The target was a HAMP domain-containing sensor histidine kinase from an unclassified Flavobacterium, possibly represented here by a single domain. Its binding site ran along a helix and the neighbouring strands, mixing hydrophobic side chains with several acidic ones.

Target sequence: MARFENQKQDVNTELVYLNAIILDVLTLNSEKIKSKHINIKFEAEKDYYVHSDNFLVITILRNIISNAIKYTESKGEVSILLFKQNGKTSCKISDNGIGIAKEDLENIFNPFFRSNSTEHPEIKGTGLGLSIVKRITDLLDIKFKIESKIDVGTSVILVFNEEEKTL

Starting sequence of the 77-residue minibinder: QSVEEELAALARRLRIVFQLYSQSSGDPEIQRELREIFSAYREIFKAYINGEGDPEELREKIRKLAIKLRNLERRIQ

Backbone model:
């Protein structure tokens, strides 16, 4: 699998259509969304393109969106918003699920960390995959912010650090 | 194939064709047609996850979009 060394040489920068990636990732999770009756809100007022690595961006979004769906309870909500702020294309993924404990949030980038929450034992031992997200976002110069509260939900913001083209 | 399987295949193909378009001459008519297919796909996805619509009707809509997308892909190449 991918090595931990500098992956700068492996980045293939191309024009990436975020709208299609998000819908593709949502469709990969469609059975879980349907069975849990999750309300999906995907909002993008226009086409959002960024210059980045298509495969690595897919990997980022798969991890974040799959977590949002997995940890949102039946009849909950997952919201995905594409927007532009301060000249930068941004993506916000929010859920009203079980949230991440503060102590777990402080350790989210440890690849061997697994939540030990007794309040939500279904997440114990599964890992969050966020260390991989952090590594890739650092490599691609994408700002990665996460906010979460137990029993309130989780919100992730990605800010792409390049000029985008509006089509 | 199930609605889910056909929907997933269409989603993956749609992403690939948008990628091909981004590498092309950027014909605005092709862009408009891709956006129409994307919008139609989105409506089918919403119907599917909400348990709305007849599964066979959804599959027929998916297949029609797949044909349109295949024809559009040929025009890009």
């Amino acid at each position: 699998m991918a090595r931990f060394e500098n992956q700068k040489q492996d980045v293939n920068t191309e024009l990436v259509y975020l709208n299609a990636i998000i819908l593709d990732v949502l469709t990969l999770n469609s059975e879980k969304i349907k069975s849990k009756h999750i309300n999906i809100k995907f909002e993008a007022e226009k086409d959002y393109y960024v210059h980045s690595d298509n495969f690595l961006v897919i990997t980022i979004l798969r991890n974040i969106i799959s977590n949002a769906i997995k940890y949102t309870e039946s009849k909950g909500e997952v919201s995905i918003l594409l927007f532009k702020q301060n000249g930068k294309t941004s993506c916000k993924i929010s859920d009203n699920g079980i949230g991440i404990a503060k102590e777990d949030l402080e350790n989210i980038f440890n690849p061997f960390f697994r939540s030990n929450s007794t309040e939500h034992p279904e997440i114990k031992g599964t890992g969050l995959g966020l260390s991989i997200v952090k590594r890739i976002t650092d490599l691609l110069d994408i700002k990665f912010k996460i906010e979460s509260k137990i029993d309130v939900g989780t919100s992730v913001i990605l800010v792409f650090n390049e000029e985008e083209k509006t089509l | 194939q199930s609605v889910e399987e056909e929907l997933a295949a269409l989603a993956r193909r749609l992403r690939i064709v948008f990628q091909l378009y981004s590498q092309s001459s950027g014909d605005p008519e092709i862009q408009r047609e891709l956006r129409e297919i994307f919008s139609a796909y989105r409506e089918i996805f919403k119907a599917y996850i909400n348990g709305e619509g007849d599964p066979e009707e959804l599959r027929e809509k998916i297949r029609k979009l797949a044909i349109k997308l295949r024809n559009l892909e040929r025009r890009i190449q």

All structures and binding outcomes below were predictions, with no affinity measurements behind them. A script chose the binder substitutions, and each mutant was built on the running best and compared with it.

With arginine 42 to tyrosine and phenylalanine 45 to arginine, predicted binding strength shrank sharply. On the binder's second helix, Arg42 had touched target Leu23 and hydrogen-bonded to the backbone of target Phe42, while Phe45 had covered target Leu23, Leu26 and Thr27. The mutant could not be placed reliably. A charge facing those leucines was plausibly costly, although the two substitutions were not separated.

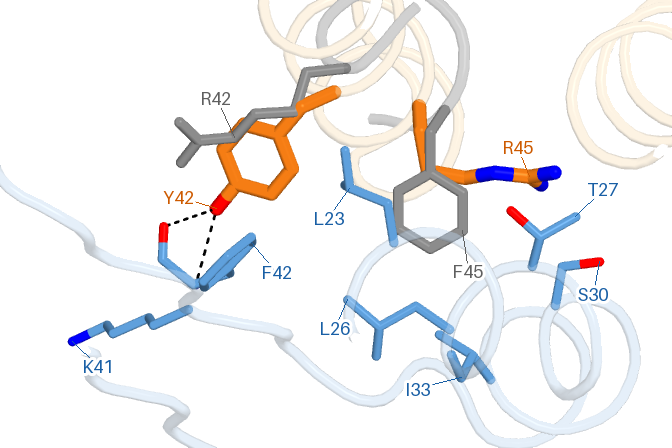
Arginine 42 to tyrosine and phenylalanine 45 to arginine (old side chains gray, new orange), with target Leu23, Leu26, Thr27 and Phe42 (blue). The close-ups each come from a single predicted structure, whose polar contacts are dashed; the text counts only contacts that most of the models share.

Isoleucine 49 to methionine, assessed against the target, gave a large loss in predicted affinity. Ile49, late in the second helix, had rested against target Ile33 and Ile40, and no dependable binding mode emerged with methionine. This patch may prefer a compact, branched side chain.

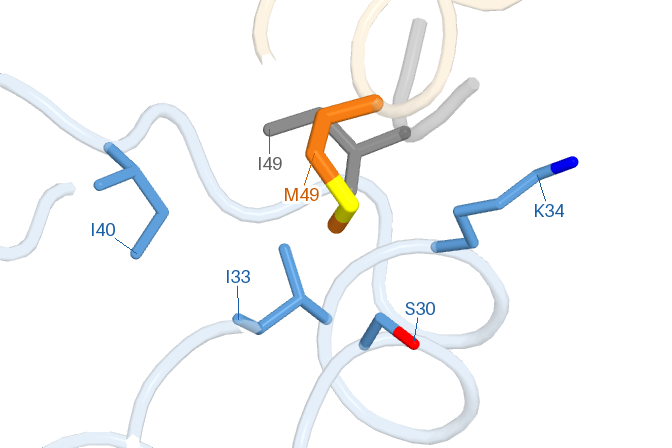
Isoleucine 49 to methionine, with target Ile33 and Ile40.

The mutant combining glutamine 19 to arginine and aspartate 54 to serine was predicted to bind better. On the first helix, Gln19 had hydrogen-bonded to target Glu14 and the Leu15 backbone; Arg19 formed a salt bridge with Glu14 and touched target Asn54. Binder position 54, in a loop, made no lasting contact either way, so the charge pair was the likelier, though unproven, cause. Both substitutions were carried forward.

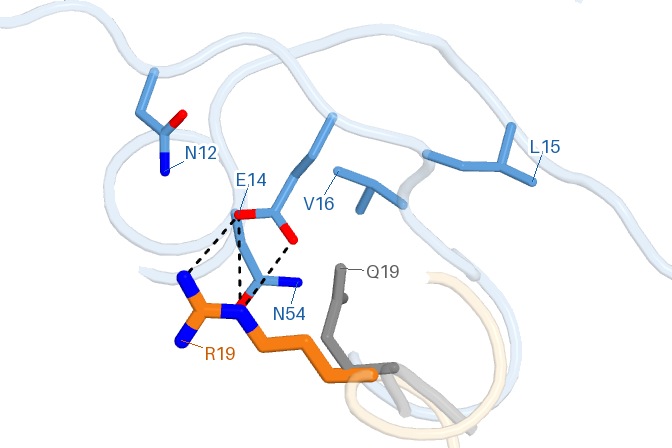
Glutamine 19 to arginine, with target Glu14, Leu15 and Asn54.

For tyrosine 48 to phenylalanine, computed binding strength fell steeply. Both rings lay against target Ser30 and Lys34 from the second helix, so the contacts did not explain the cost of removing the hydroxyl.

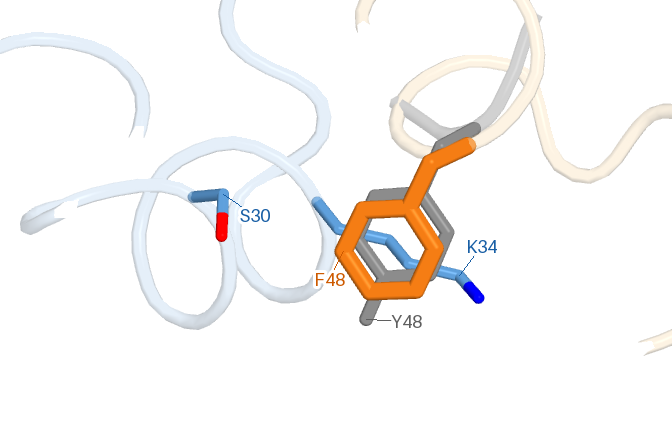
Tyrosine 48 to phenylalanine, with target Ser30 and Lys34.

Alanine 8 to asparagine with phenylalanine 38 to asparagine produced a large loss in modelled affinity. On the first helix, Asn8 reached target Thr27, which alanine had only grazed. On the second, Phe38 had covered target Asn19, Ala20 and Leu23, whereas Asn38 hydrogen-bonded to target Tyr17 instead. That bond probably could not repay the lost hydrophobic burial.

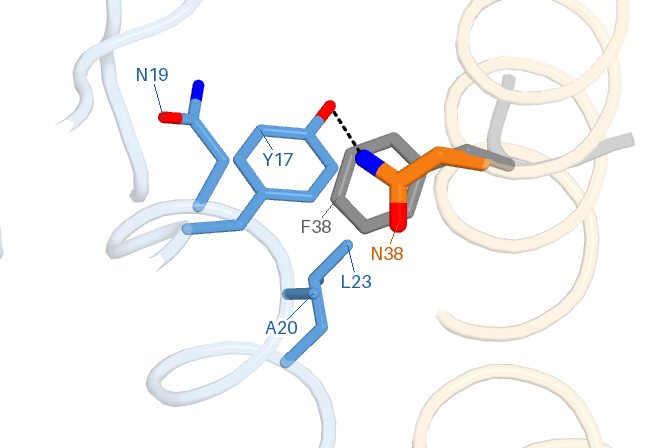
Phenylalanine 38 to asparagine, with target Tyr17, Asn19, Ala20 and Leu23.

The lysine 46 to phenylalanine mutant was expected to bind better. Lys46, on the second helix, had made no persistent contact, but Phe46 settled against target Ile40, and binder Ile49 gained contact with target Ser30. The ring apparently extended the hydrophobic interface, and this mutant became the running best.

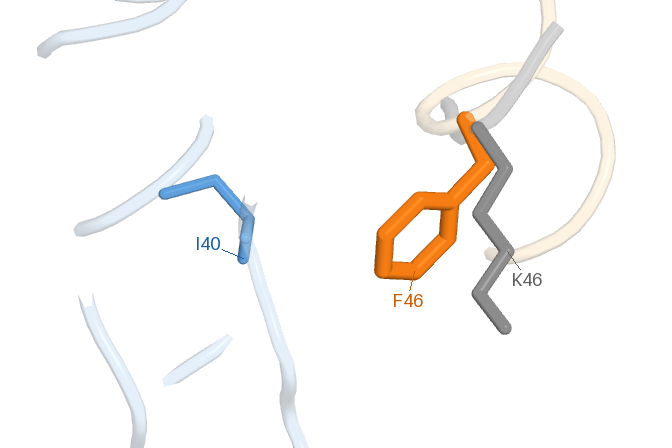
Lysine 46 to phenylalanine, with target Ile40.

With glutamate 4 to tyrosine and phenylalanine 45 to tyrosine, predicted binding weakened. Glu4, early in the first helix, had sat near the like-charged target Glu31; Tyr4 removed that pairing and hydrogen-bonded to the backbone of target Leu28. Binder Tyr45 kept phenylalanine's contacts and bonded to the backbone of target Leu26. Burying hydroxyl groups may have cost more than these bonds returned.

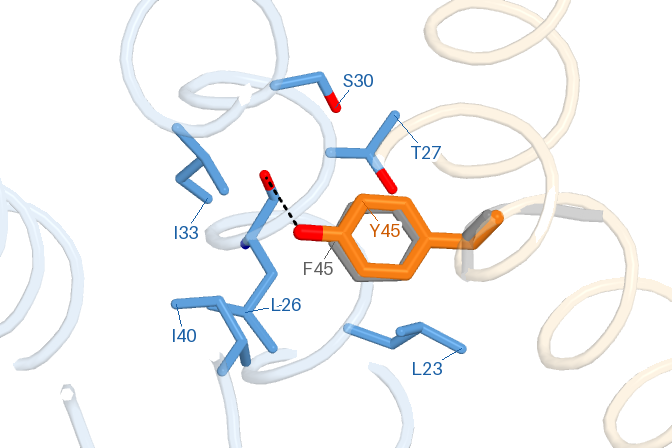
Phenylalanine 45 to tyrosine, with target Leu23, Leu26 and Thr27.

Arginine 35 to aspartate with phenylalanine 38 to leucine brought a loss in computed affinity. Arg35, on the second helix, had formed a salt bridge with target Asp47, which Asp35 presumably repelled. Binder Leu38 retained target Ala20 and Leu23 and traded Asn19 for Tyr17, while binder Phe45 lost Leu23. Either substitution could have contributed.

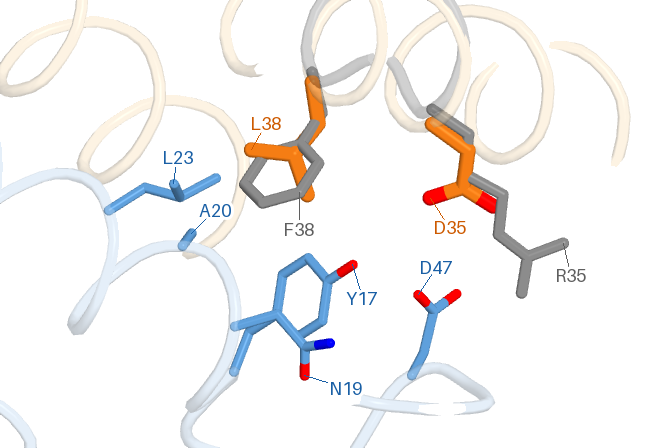
Arginine 35 to aspartate and phenylalanine 38 to leucine, with target Tyr17, Ala20, Leu23 and Asp47.

The mutant carrying serine 22 to glutamine and arginine 35 to serine was predicted to bind worse. Gln22, on the first helix, touched target Leu15 as serine had, and Ser35 replaced the salt bridge to target Asp47 with a hydrogen bond. Contacts were also gained and lost elsewhere, leaving the cause unclear.

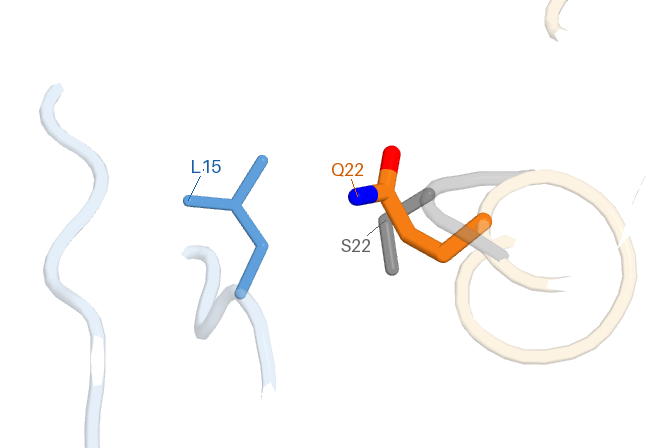
Serine 22 to glutamine, with target Leu15.

For serine 22 to isoleucine with phenylalanine 46 to leucine, modelled binding strength dropped sharply. Binder Ile22 kept target Leu15 and added Tyr49, but binder Leu46 no longer held target Ile40, and binder Arg42 lost target Leu23. Leucine seemingly lacked the ring's reach, although a penalty from enlarging position 22 remained possible.

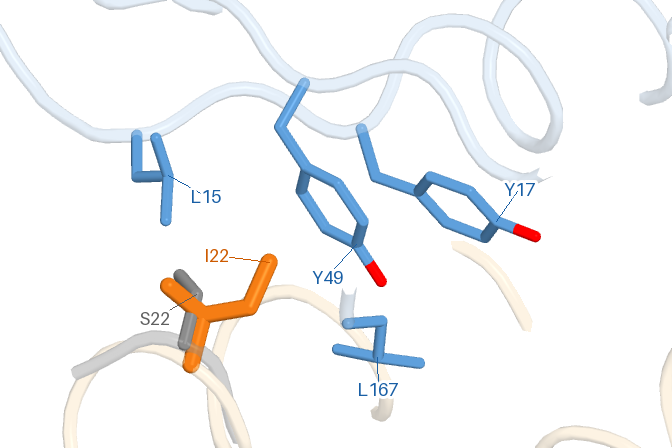
Serine 22 to isoleucine, with target Leu15 and Tyr49.

Phenylalanine 18 to tryptophan with serine 22 to glycine gave essentially no change in predicted affinity. On the first helix, Phe18 had leaned on target Tyr17, and the larger Trp18 also reached target Ala20 and Tyr49. Binder Gly22 nearly lost contact with target Leu15, perhaps offsetting that gain. Neither substitution was kept.

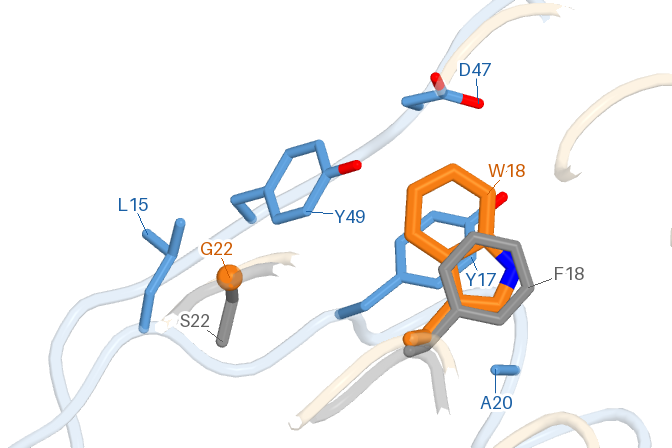
Phenylalanine 18 to tryptophan and serine 22 to glycine, with target Leu15, Tyr17, Ala20 and Tyr49.

The mutant with phenylalanine 18 to leucine and phenylalanine 45 to tyrosine was expected to bind far worse. Binder Leu18 still met target Tyr17. Binder Tyr45 again bonded to the backbone of target Leu26 but left Leu23, and binder Leu7 and Ala11 lost target Thr27. Tyrosine thus seemed a poor fit at position 45, though it was never tested alone.

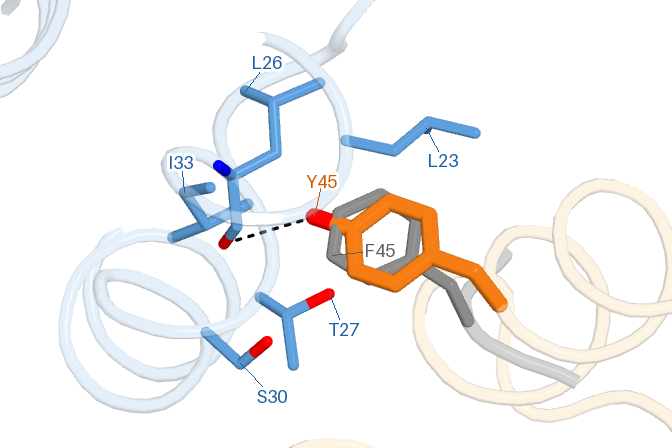
Phenylalanine 45 to tyrosine, with target Leu23, Leu26 and Thr27.

With glutamate 4 to lysine and arginine 42 to lysine, computed binding strength persisted. Binder Lys4 touched target Glu31 without forming a salt bridge, and binder Lys42 kept target Leu23 but lost the backbone bond to Phe42. Relieved repulsion may have balanced the lost bond, or both may have mattered little. The running best was unchanged.

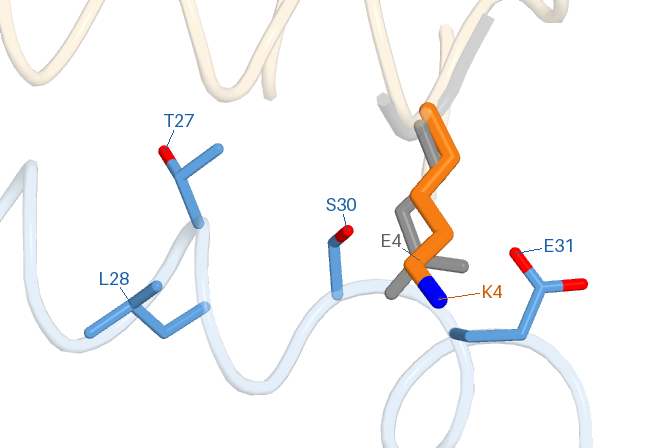
Glutamate 4 to lysine, with target Ser30 and Glu31.

Glutamate 4 to leucine with arginine 15 to lysine yielded a loss in predicted affinity. Binder Leu4 remained against target Glu31. Midway along the first helix, Lys15 preserved the salt bridge to target Asp24 and contact with Ile58, but lost Ile21. Arginine's broader end group may have offered something beyond charge.

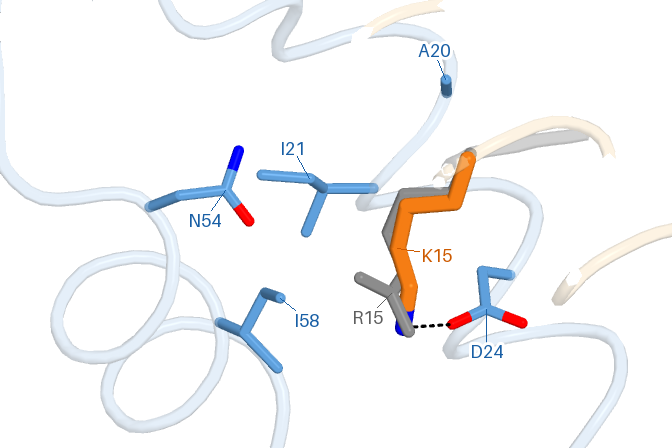
Arginine 15 to lysine, with target Ile21, Asp24 and Ile58.

The mutant bearing alanine 11 to proline and arginine 19 to valine was predicted to bind worse. Binder Pro11 kept target Asp24 but lost Thr27, and binder Val19 touched target Glu14 without a salt bridge. Both the missing charge pair and proline's tendency to distort helices were plausible causes.

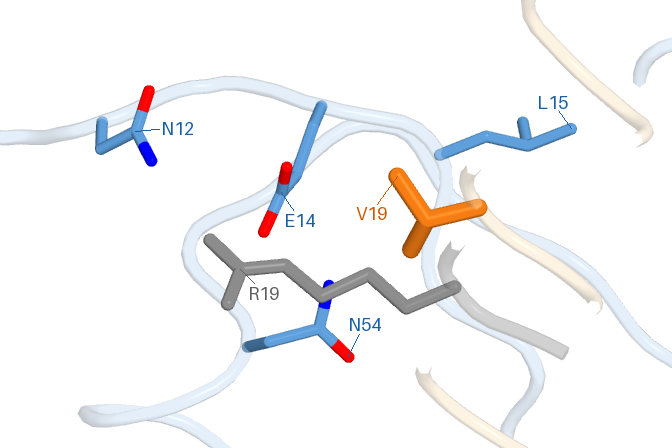
Arginine 19 to valine, with target Glu14 and Asn54.

For alanine 8 to methionine with phenylalanine 45 to leucine, modelled binding strength grew. Binder Ala8 had scarcely met target Thr27, whereas the longer Met8 reached target Leu28. Binder Leu45 retained target Leu23, Leu26 and Thr27. Elsewhere in the binder, Glu4 gained hydrogen bonds to target Ser30 and Phe18 reached target Tyr49, while Ala11 and Arg15 lost some packing. The pair probably improved the hydrophobic fit, and both substitutions were carried forward.

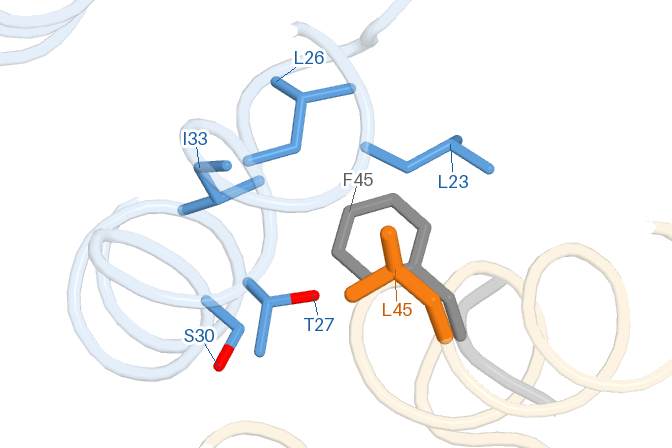
Phenylalanine 45 to leucine, with target Leu23, Leu26 and Thr27.

Arginine 35 to serine with tyrosine 48 to phenylalanine left predicted affinity about unchanged. Binder Arg35 by now only brushed target Asp47, as did serine, and either ring at position 48 lay against target Ser30, Glu31 and Lys34. The earlier penalty for removing this hydroxyl apparently depended on the surrounding sequence. Neither substitution was retained.

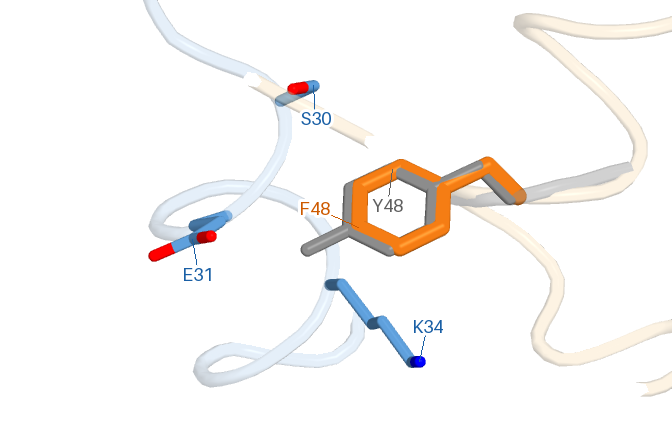
Tyrosine 48 to phenylalanine, with target Ser30, Glu31 and Lys34.

The best design overall carried alanine 8 to methionine, glutamine 19 to arginine, phenylalanine 45 to leucine, lysine 46 to phenylalanine and aspartate 54 to serine. It was predicted to bind far better than the starting design, with a confidently modelled interface.

Final sequence: QSVEEELMALARRLRIVFRLYSQSSGDPEIQRELREIFSAYREILFAYINGEGSPEELREKIRKLAIKLRNLERRIQ

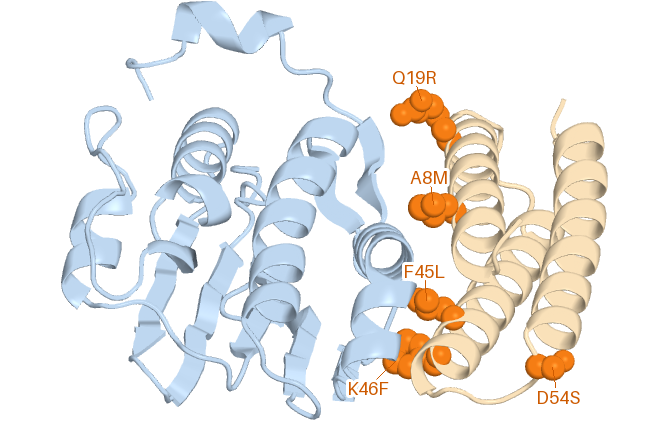
The final complex, with the target pale blue, the binder pale orange and the substituted side chains as orange spheres.

The predictions favored a hydrophobic face on the binder's second helix: Phe38 against target Tyr17 and Ala20, Leu45 against target Leu23 and Leu26, Phe46 reaching target Ile40, and branched Ile49 against target Ile33 and Ile40. Binder Tyr41, never varied, and Arg42 added hydrogen bonds, and tyrosine was the safer ring at position 48. On the first helix, they favored arginines at 15 and 19 opposite target Asp24 and Glu14, an aromatic residue at 18, and, together with Leu45, methionine at 8 against target Leu28. They disfavored methionine at binder position 49 and, on the weaker evidence of paired substitutions, polar or charged groups at 38 and 45, leucine at 46, an acid at 35, larger residues at 22 and proline at 11.